Nanobody variants against ribosomal protein uL18

The target is bacterial large ribosomal subunit protein uL18: MGQNDKAARRQKIKLRSKTRGQGTAASPRLCVFRSVSQIYAQLVDDVNGATLLAVSSMAKENKELKGTKTEVSHTIGKQIGEKALAQGITKVIFDRNGFRYHGRVKALAEGAREAGLVF

The starting nanobody, numbered sequentially along its chain, is: EVKLVESGGGLVQPGGSLRLSCAASGFTGRILSMGWYRQTPGKQRDLVADIDSKGLLDYGDSVKGRFTISRDNTKNTVYLQMNSLKPEDTAVYYCARLTLLGVIITMQWGQGTQVTVSS

Folding the sequences together gives this model.
């Protein structure tokens, strides 16, 4: 039954991907998402199933942000980093959610690091 | 259970065409965007095409002018018309949906459909 080995390997890869970077309240998962015109960041406690913080370019406080999409993304990263630090969070697990680490996603990560997050 | 189901993949000669479909079911909340990504072995997923809730379109540089994304609002279905296919378009194509429920952003992925352009 060679199919057993292939199925077990696929499930092992799936489980590893599912559990990699699991966030906690003390060291949450920094999740990044983007669409054509917007970028979003969340801090997630996977243990408790809770979103601790959320910042996005779509939020009312950010509708007046100026600059390129990359510049806006950097600002969003800095905002969630500053909010995290205000709540005593310094170490996070970065999760790019399948997006490549470049452009807007990279800019967000750099902004978060500039604010003081470690990842 | 929320599912994204891709169809329309297959084997095609260079210069040929394929149309991919992605049917989505089982969701409450707000859809921020739907789109297509592709992945070759050993590489990260890349954006192919995305359509947001306002109808704004985004395309990967290598597919502009050849691929067209569209959406059927009555069926929760997104399509990718792929024309003038090249061997470099060979990949697994994934449908993706970015959703908002309350303040929670979620990226959902289909299982993928193989597109092979044989030289």

Every structure and outcome here is computed by structure prediction, and none is measured.

What does p.Leu57Trp/p.Asp58Val do in the binder's CDR2 loop, where Leu57 grazes target Val36 and Asp58 rests against it?

Prediction: The variant ranks worse, so the start remains the incumbent, the best design so far. No reliable pose emerges to explain the loss, and neither mutation can be singled out.

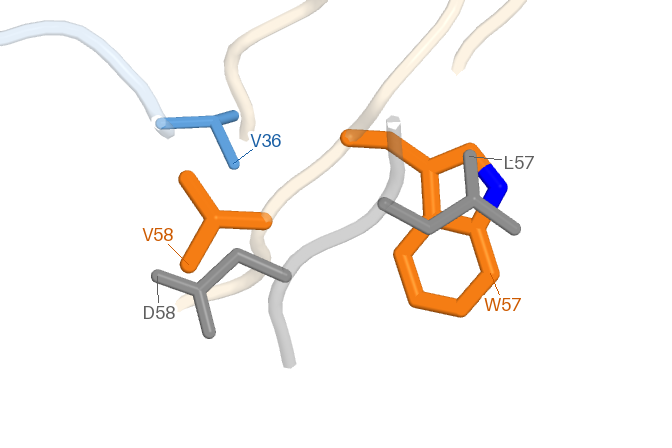
Mutations p.Leu57Trp/p.Asp58Val near target Val36, with old side chains gray, new ones orange and target residues blue. Only one of the repeated predictions is pictured each time, with dashes for its possible hydrogen bonds; some don't hold up in repeat predictions, and the text doesn't count them.

Binder Asp52, also in CDR2, lies against target Val36 too. How does p.Asp52Ile fare?

Prediction: It comes out far behind, with no dependable pose. Isoleucine might seem a natural partner for valine, but this position may need aspartate's charge or compact shape.

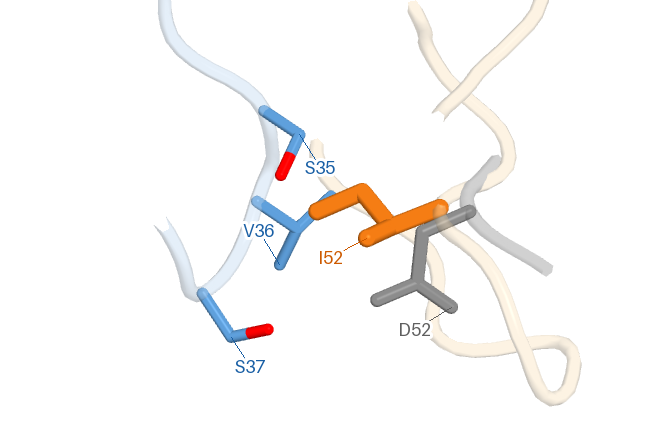
Mutation p.Asp52Ile, overlaid on the incumbent's pose, with target Ser35, Val36 and Ser37.

What if the same neighbour of target Val36 changes by p.Asp52Asn?

Prediction: This ranks worse than the incumbent, and its placement is uncertain. Asparagine keeps aspartate's size and polarity while dropping the charge, which suggests that the carboxylate itself matters.

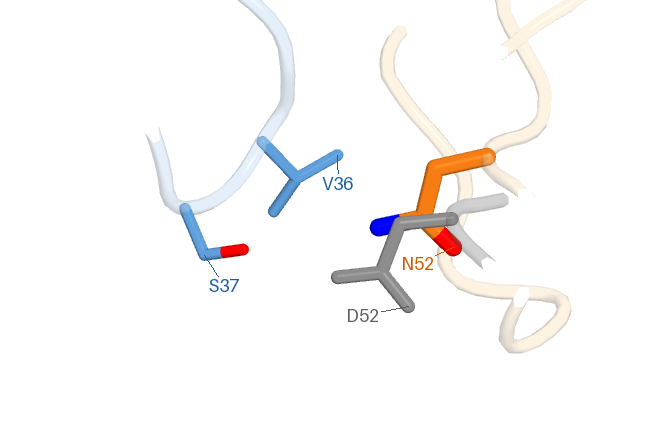
Mutation p.Asp52Asn beside target Val36 and Ser37.

Binder Asp58 contacts target Val36, while Val103 in CDR3 brushes target Gln42 and Ala54. Where does p.Asp58Asn/p.Val103Trp rank?

Prediction: It ranks far worse and cannot be placed with confidence. The lost charge, the added bulk or both could be responsible.

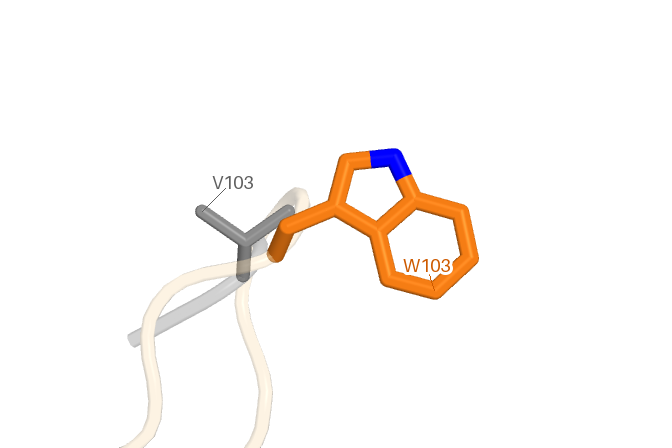
The site of p.Val103Trp in close-up.

How does p.Leu57Asp/p.Leu98Lys compare, given that binder Leu57 skims target Val36 and Leu98 in CDR3 sits against target Phe33 and Tyr40?

Prediction: The pair falls far behind and yields no trustworthy pose. A charge against the aromatic patch is plausibly costly, though the new aspartate may contribute.

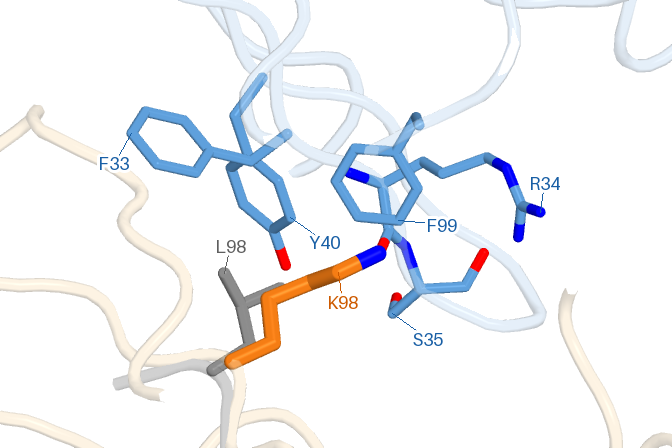
Mutation p.Leu98Lys, overlaid on the incumbent's pose, with target Phe33, Tyr40 and Phe99.

Binder Arg30 in CDR1 has no consistent contact with the target. What follows from p.Arg30Val?

Prediction: The variant ranks about level and is not kept. Valine finds no lasting contact either. The pose shifts, with binder Gln44 gaining a hydrogen bond to target Arg96 and binder Asp46 losing its salt bridge to target Arg100, changes that may offset each other.

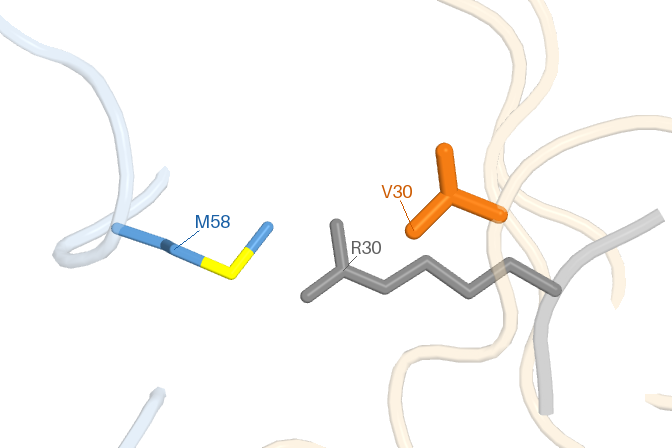
Mutation p.Arg30Val near target Met58.

Binder Asp52 meets target Val36, and Ile105 in CDR3 nestles against target Phe33, Tyr40 and Gln42, with a backbone hydrogen bond to the last. What comes of p.Asp52Trp/p.Ile105Phe?

Prediction: It ranks far worse, with its pose unresolved. Losing Asp52 is already unfavorable alone, so any crowding by the phenylalanine cannot be judged separately.

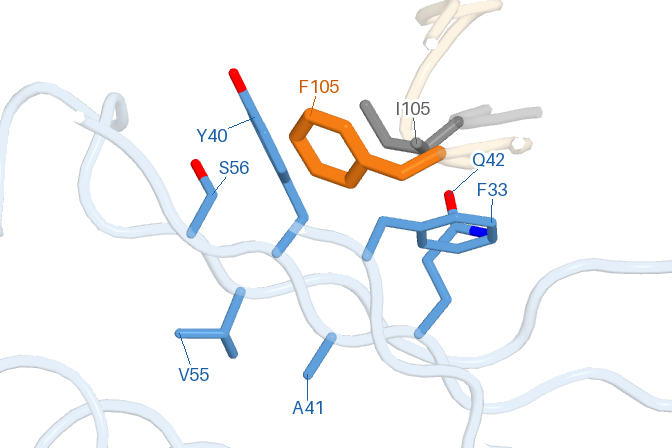
Mutation p.Ile105Phe, overlaid on the incumbent's pose, with target Phe33, Tyr40 and Gln42.

What about p.Leu57Trp/p.Leu98Gln, which replaces the binder leucine grazing target Val36 and the one lying on target Phe33 and Tyr40?

Prediction: This variant comes out behind, without a reliable pose. A polar amide may suit the aromatic patch poorly, as lysine may, but both variants also alter binder position 57.

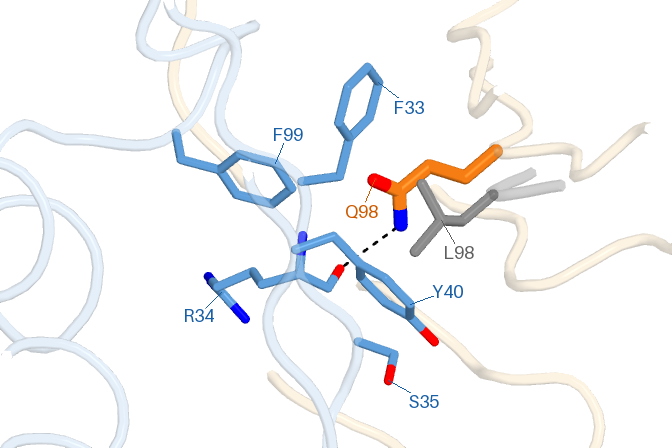
Mutation p.Leu98Gln among target Phe33, Tyr40 and Phe99.

Binder Ile105 touches target Phe33, Tyr40 and Gln42. How does p.Ile105Val, which shortens it by one carbon, perform?

Prediction: It ranks better and becomes the incumbent. Val105 keeps the aromatic contacts and the backbone hydrogen bond to target Gln42, though it no longer packs against that residue. Binder Val103 now settles on target Ala54, and binder Gln44 hydrogen-bonds to target Arg96. The smaller side chain may let CDR3 seat more closely.

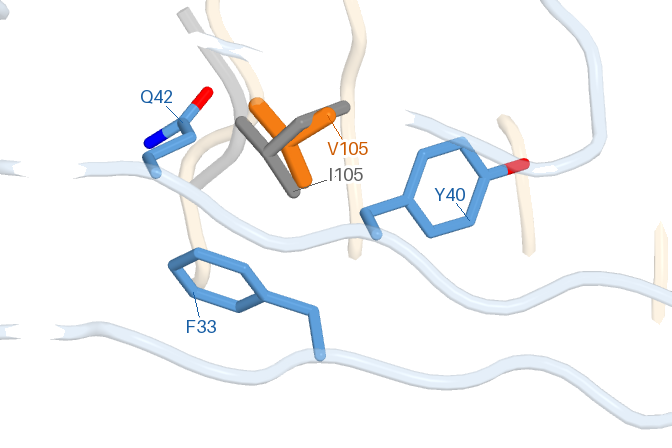
Mutation p.Ile105Val with target Phe33, Tyr40 and Gln42.

In this incumbent, Leu32 of CDR1 leans on target Tyr40 and Met58, and binder Val103 on target Ala54. What does p.Leu32Ile/p.Val103Thr bring?

Prediction: The variant comes out ahead, and both mutations carry forward. Ile32 retains target Tyr40, while Thr103 only brushes target Gln42 and Ala54. In the binder's framework, Tyr37 meets target Gly98, and Arg45 and Asp46 gain a backbone hydrogen bond and a salt bridge, respectively, with target Arg96. Binder Asp52 loses its packing with target Val36 and a hydrogen bond to target Ser37, and binder Leu98 leaves target Tyr40. The framework gains may outweigh these losses, but neither mutation can take the credit alone.

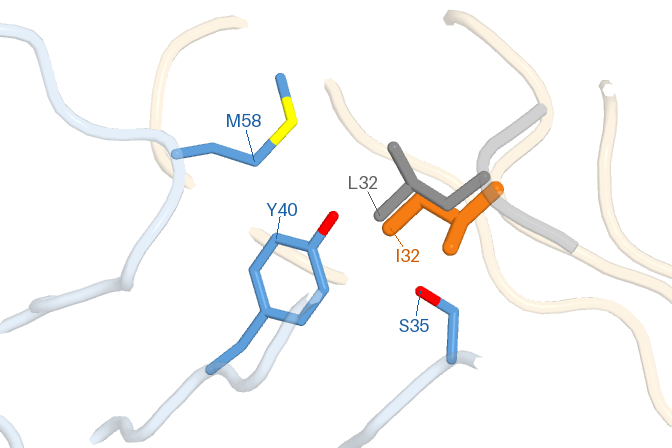
Mutation p.Leu32Ile with target Ser35, Tyr40 and Met58.

Binder Asp52 now makes only glancing contact with target Val36. Where does p.Asp52Phe land?

Prediction: It lands far behind the incumbent, with no convincing pose. As with the earlier replacements, aspartate's charge or small size seems to matter more than its light contact would imply.

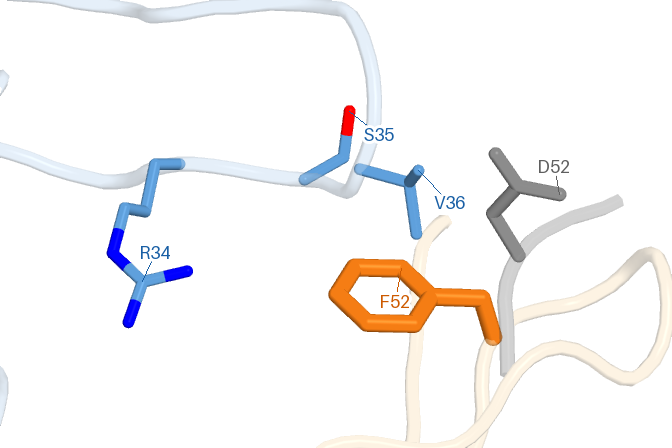
Mutation p.Asp52Phe with target Arg34, Ser35 and Val36.

Binder Leu57 skims target Val36, and binder Val105 rests on target Phe33 and Tyr40 while its backbone bonds to target Gln42. How does p.Leu57Gly/p.Val105Asp fare?

Prediction: It ranks far worse, and its position on the target is uncertain. Burying a carboxylate against aromatic rings is a likely penalty, although this pair does not isolate it.

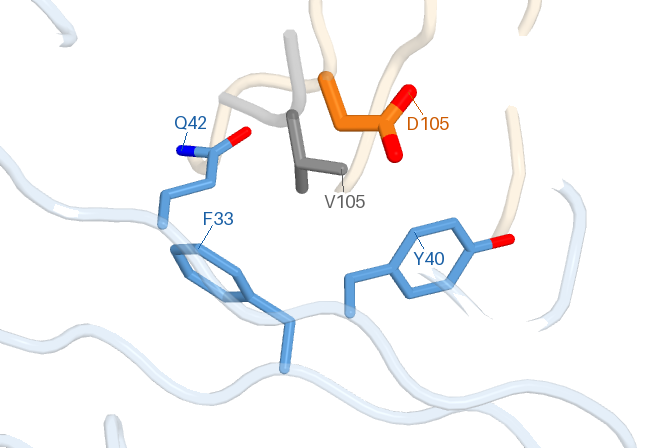
Mutation p.Val105Asp, overlaid on the incumbent's pose, with target Phe33, Tyr40 and Gln42.

What happens with p.Asp52Thr/p.Ile104Leu, where binder Asp52 grazes target Val36 and Ile104 in CDR3 lies against target Thr51?

Prediction: The variant comes out far behind. Thr52 does pack against target Val36, but Leu104 only skims target Gln42 and Thr51, and binder Arg45 loses its backbone bond to target Arg96. Removing Asp52 is again suspect, and the looser fit at position 104 may add to the cost.

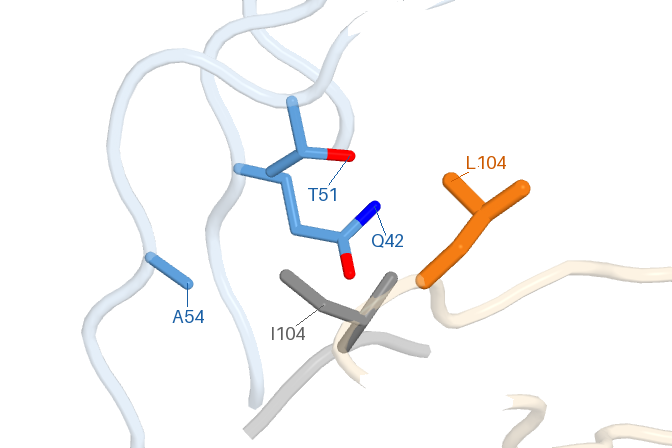
Mutation p.Ile104Leu with target Gln42, Thr51 and Ala54.

Binder Ile31 in CDR1 has no stable target contact, and binder Leu57 just reaches target Val36. How does p.Ile31Phe/p.Leu57Gly compare?

Prediction: It ranks better and takes over as the incumbent. Phe31 has no stable contact either, and Gly57 still grazes target Val36. Binder Asp50 gains a salt bridge to target Arg34, while binder Arg45 loses its backbone bond to target Arg96. The benefit may be indirect, through loop shape, and could stem from either mutation. Glycine's acceptability here also points to Asp105 as the problem in p.Leu57Gly/p.Val105Asp.

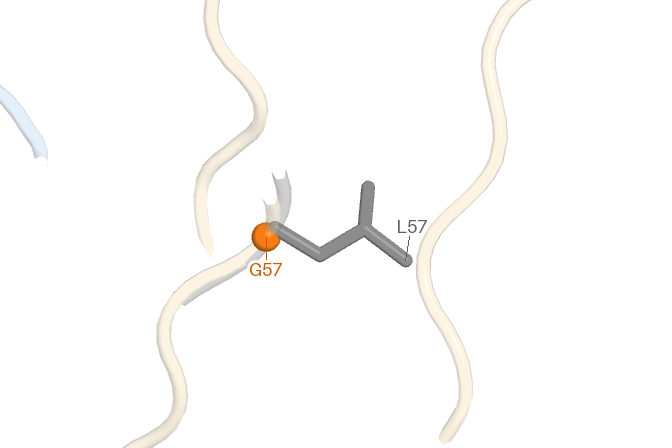
The site of p.Leu57Gly in close-up.

Binder Leu56 in CDR2 sits on target Val36, and binder Val105 on target Phe33 and Tyr40, with its backbone bond to target Gln42. What does p.Leu56Phe/p.Val105Leu do?

Prediction: The pair ranks far worse. Leu105 keeps valine's contacts, but Phe56 hardly reaches target Val36. Binder Asp50 loses its salt bridge to target Arg34, and binder Met107 parts from target Asn97. Extra bulk at either site may nudge the surfaces out of register.

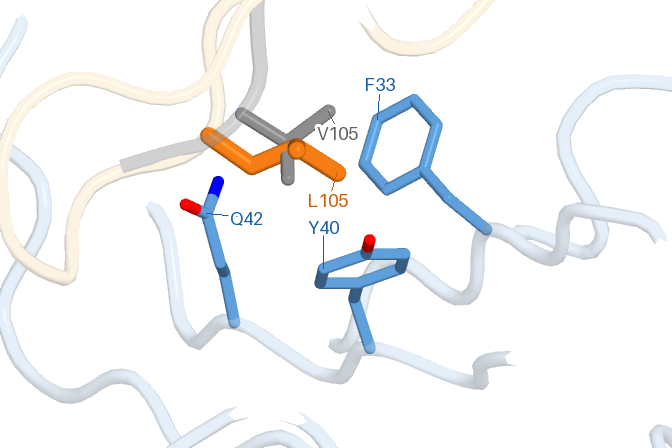
Mutation p.Val105Leu with target Phe33, Tyr40 and Gln42.

Where does p.Leu56Trp/p.Ile104Asn rank, given that binder Leu56 contacts target Val36 and binder Ile104 contacts target Thr51?

Prediction: It comes out behind the incumbent. Both new side chains keep the same partners, so the contacts do not explain the result.

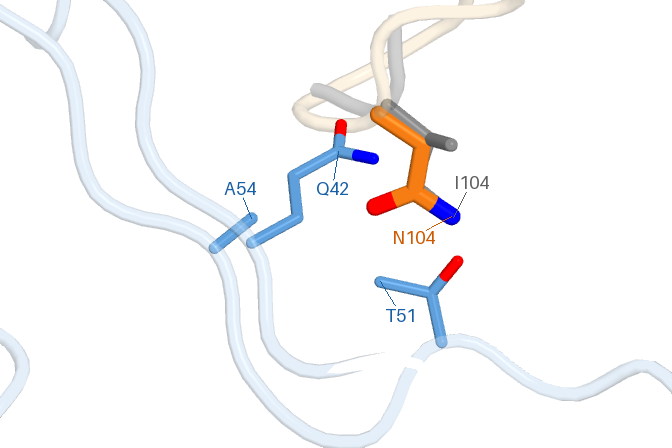
Mutation p.Ile104Asn with target Gln42, Thr51 and Ala54.

Binder Arg30 now rests against target Met58, and Met107 in CDR3 against target Phe33 and Asn97. What follows from p.Arg30Ser/p.Met107Lys?

Prediction: The variant ranks worse. Ser30 makes no lasting contact, while Lys107 stays on target Phe33 and hydrogen-bonds to the backbone of target Asn97. That bond may not repay the lost packing or the cost of a charge beside an aromatic ring.

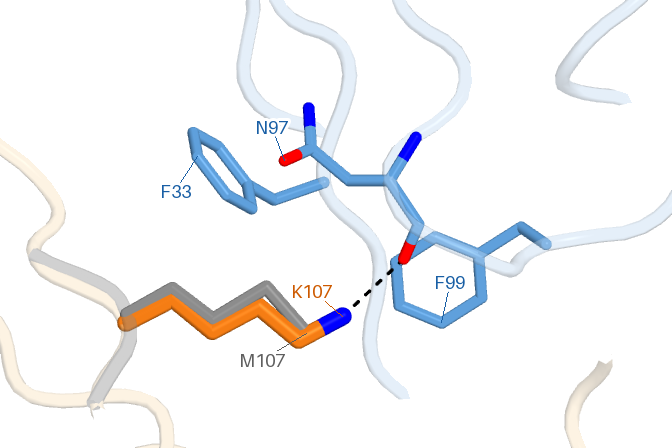
Mutation p.Met107Lys with target Phe33, Asn97 and Phe99.

The best design overall carries p.Ile31Phe/p.Leu32Ile/p.Leu57Gly/p.Val103Thr/p.Ile105Val, ranks far better than the start and has a confidently predicted interface. Its sequence is: EVKLVESGGGLVQPGGSLRLSCAASGFTGRFISMGWYRQTPGKQRDLVADIDSKGLGDYGDSVKGRFTISRDNTKNTVYLQMNSLKPEDTAVYYCARLTLLGTIVTMQWGQGTQVTVSS

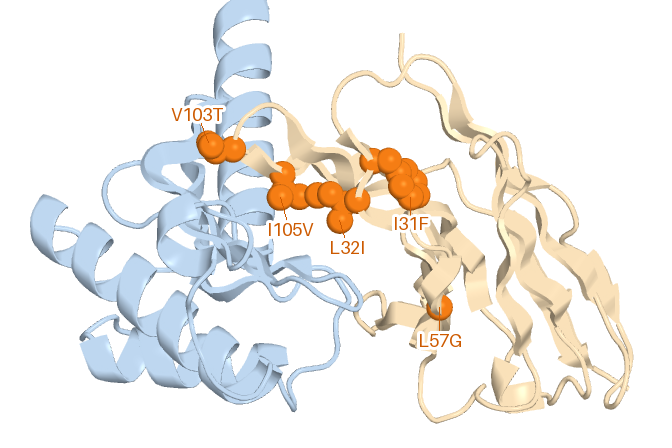
The whole final complex, with the target pale blue, the binder pale orange and side chains that differ from the start as orange spheres.

Against uL18, the predictions favor moderately sized nonpolar side chains over target Phe33 and Tyr40. Binder Leu98 and Met107 cover the first ring, Ile32 meets the second, and Val105 touches both while its backbone bonds to target Gln42. Valine over isoleucine at position 105 is the one gain traced to a single mutation. Nearby, binder Leu56, Ile104 and Arg30 lie against target Val36, Thr51 and Met58, respectively.

The favored design also answers the target's arginines with acidic side chains: binder Asp50 and Asp58 pair with target Arg34, binder Asp46 with target Arg96, and binder Asp61 with target Arg100. The framework contributes further, with Gln44 hydrogen-bonding to target Arg96, and Tyr37 and the Leu47 backbone engaging target Gly98.

Finally, the predictions favor keeping binder Asp52 despite its light contact, since every variant that replaces it falls behind. More tentatively, because the evidence comes from paired mutations, they argue against neutralizing binder Asp58, placing aromatics at binder position 56, enlarging Val105, or bringing charged or polar side chains onto the target's aromatic patch.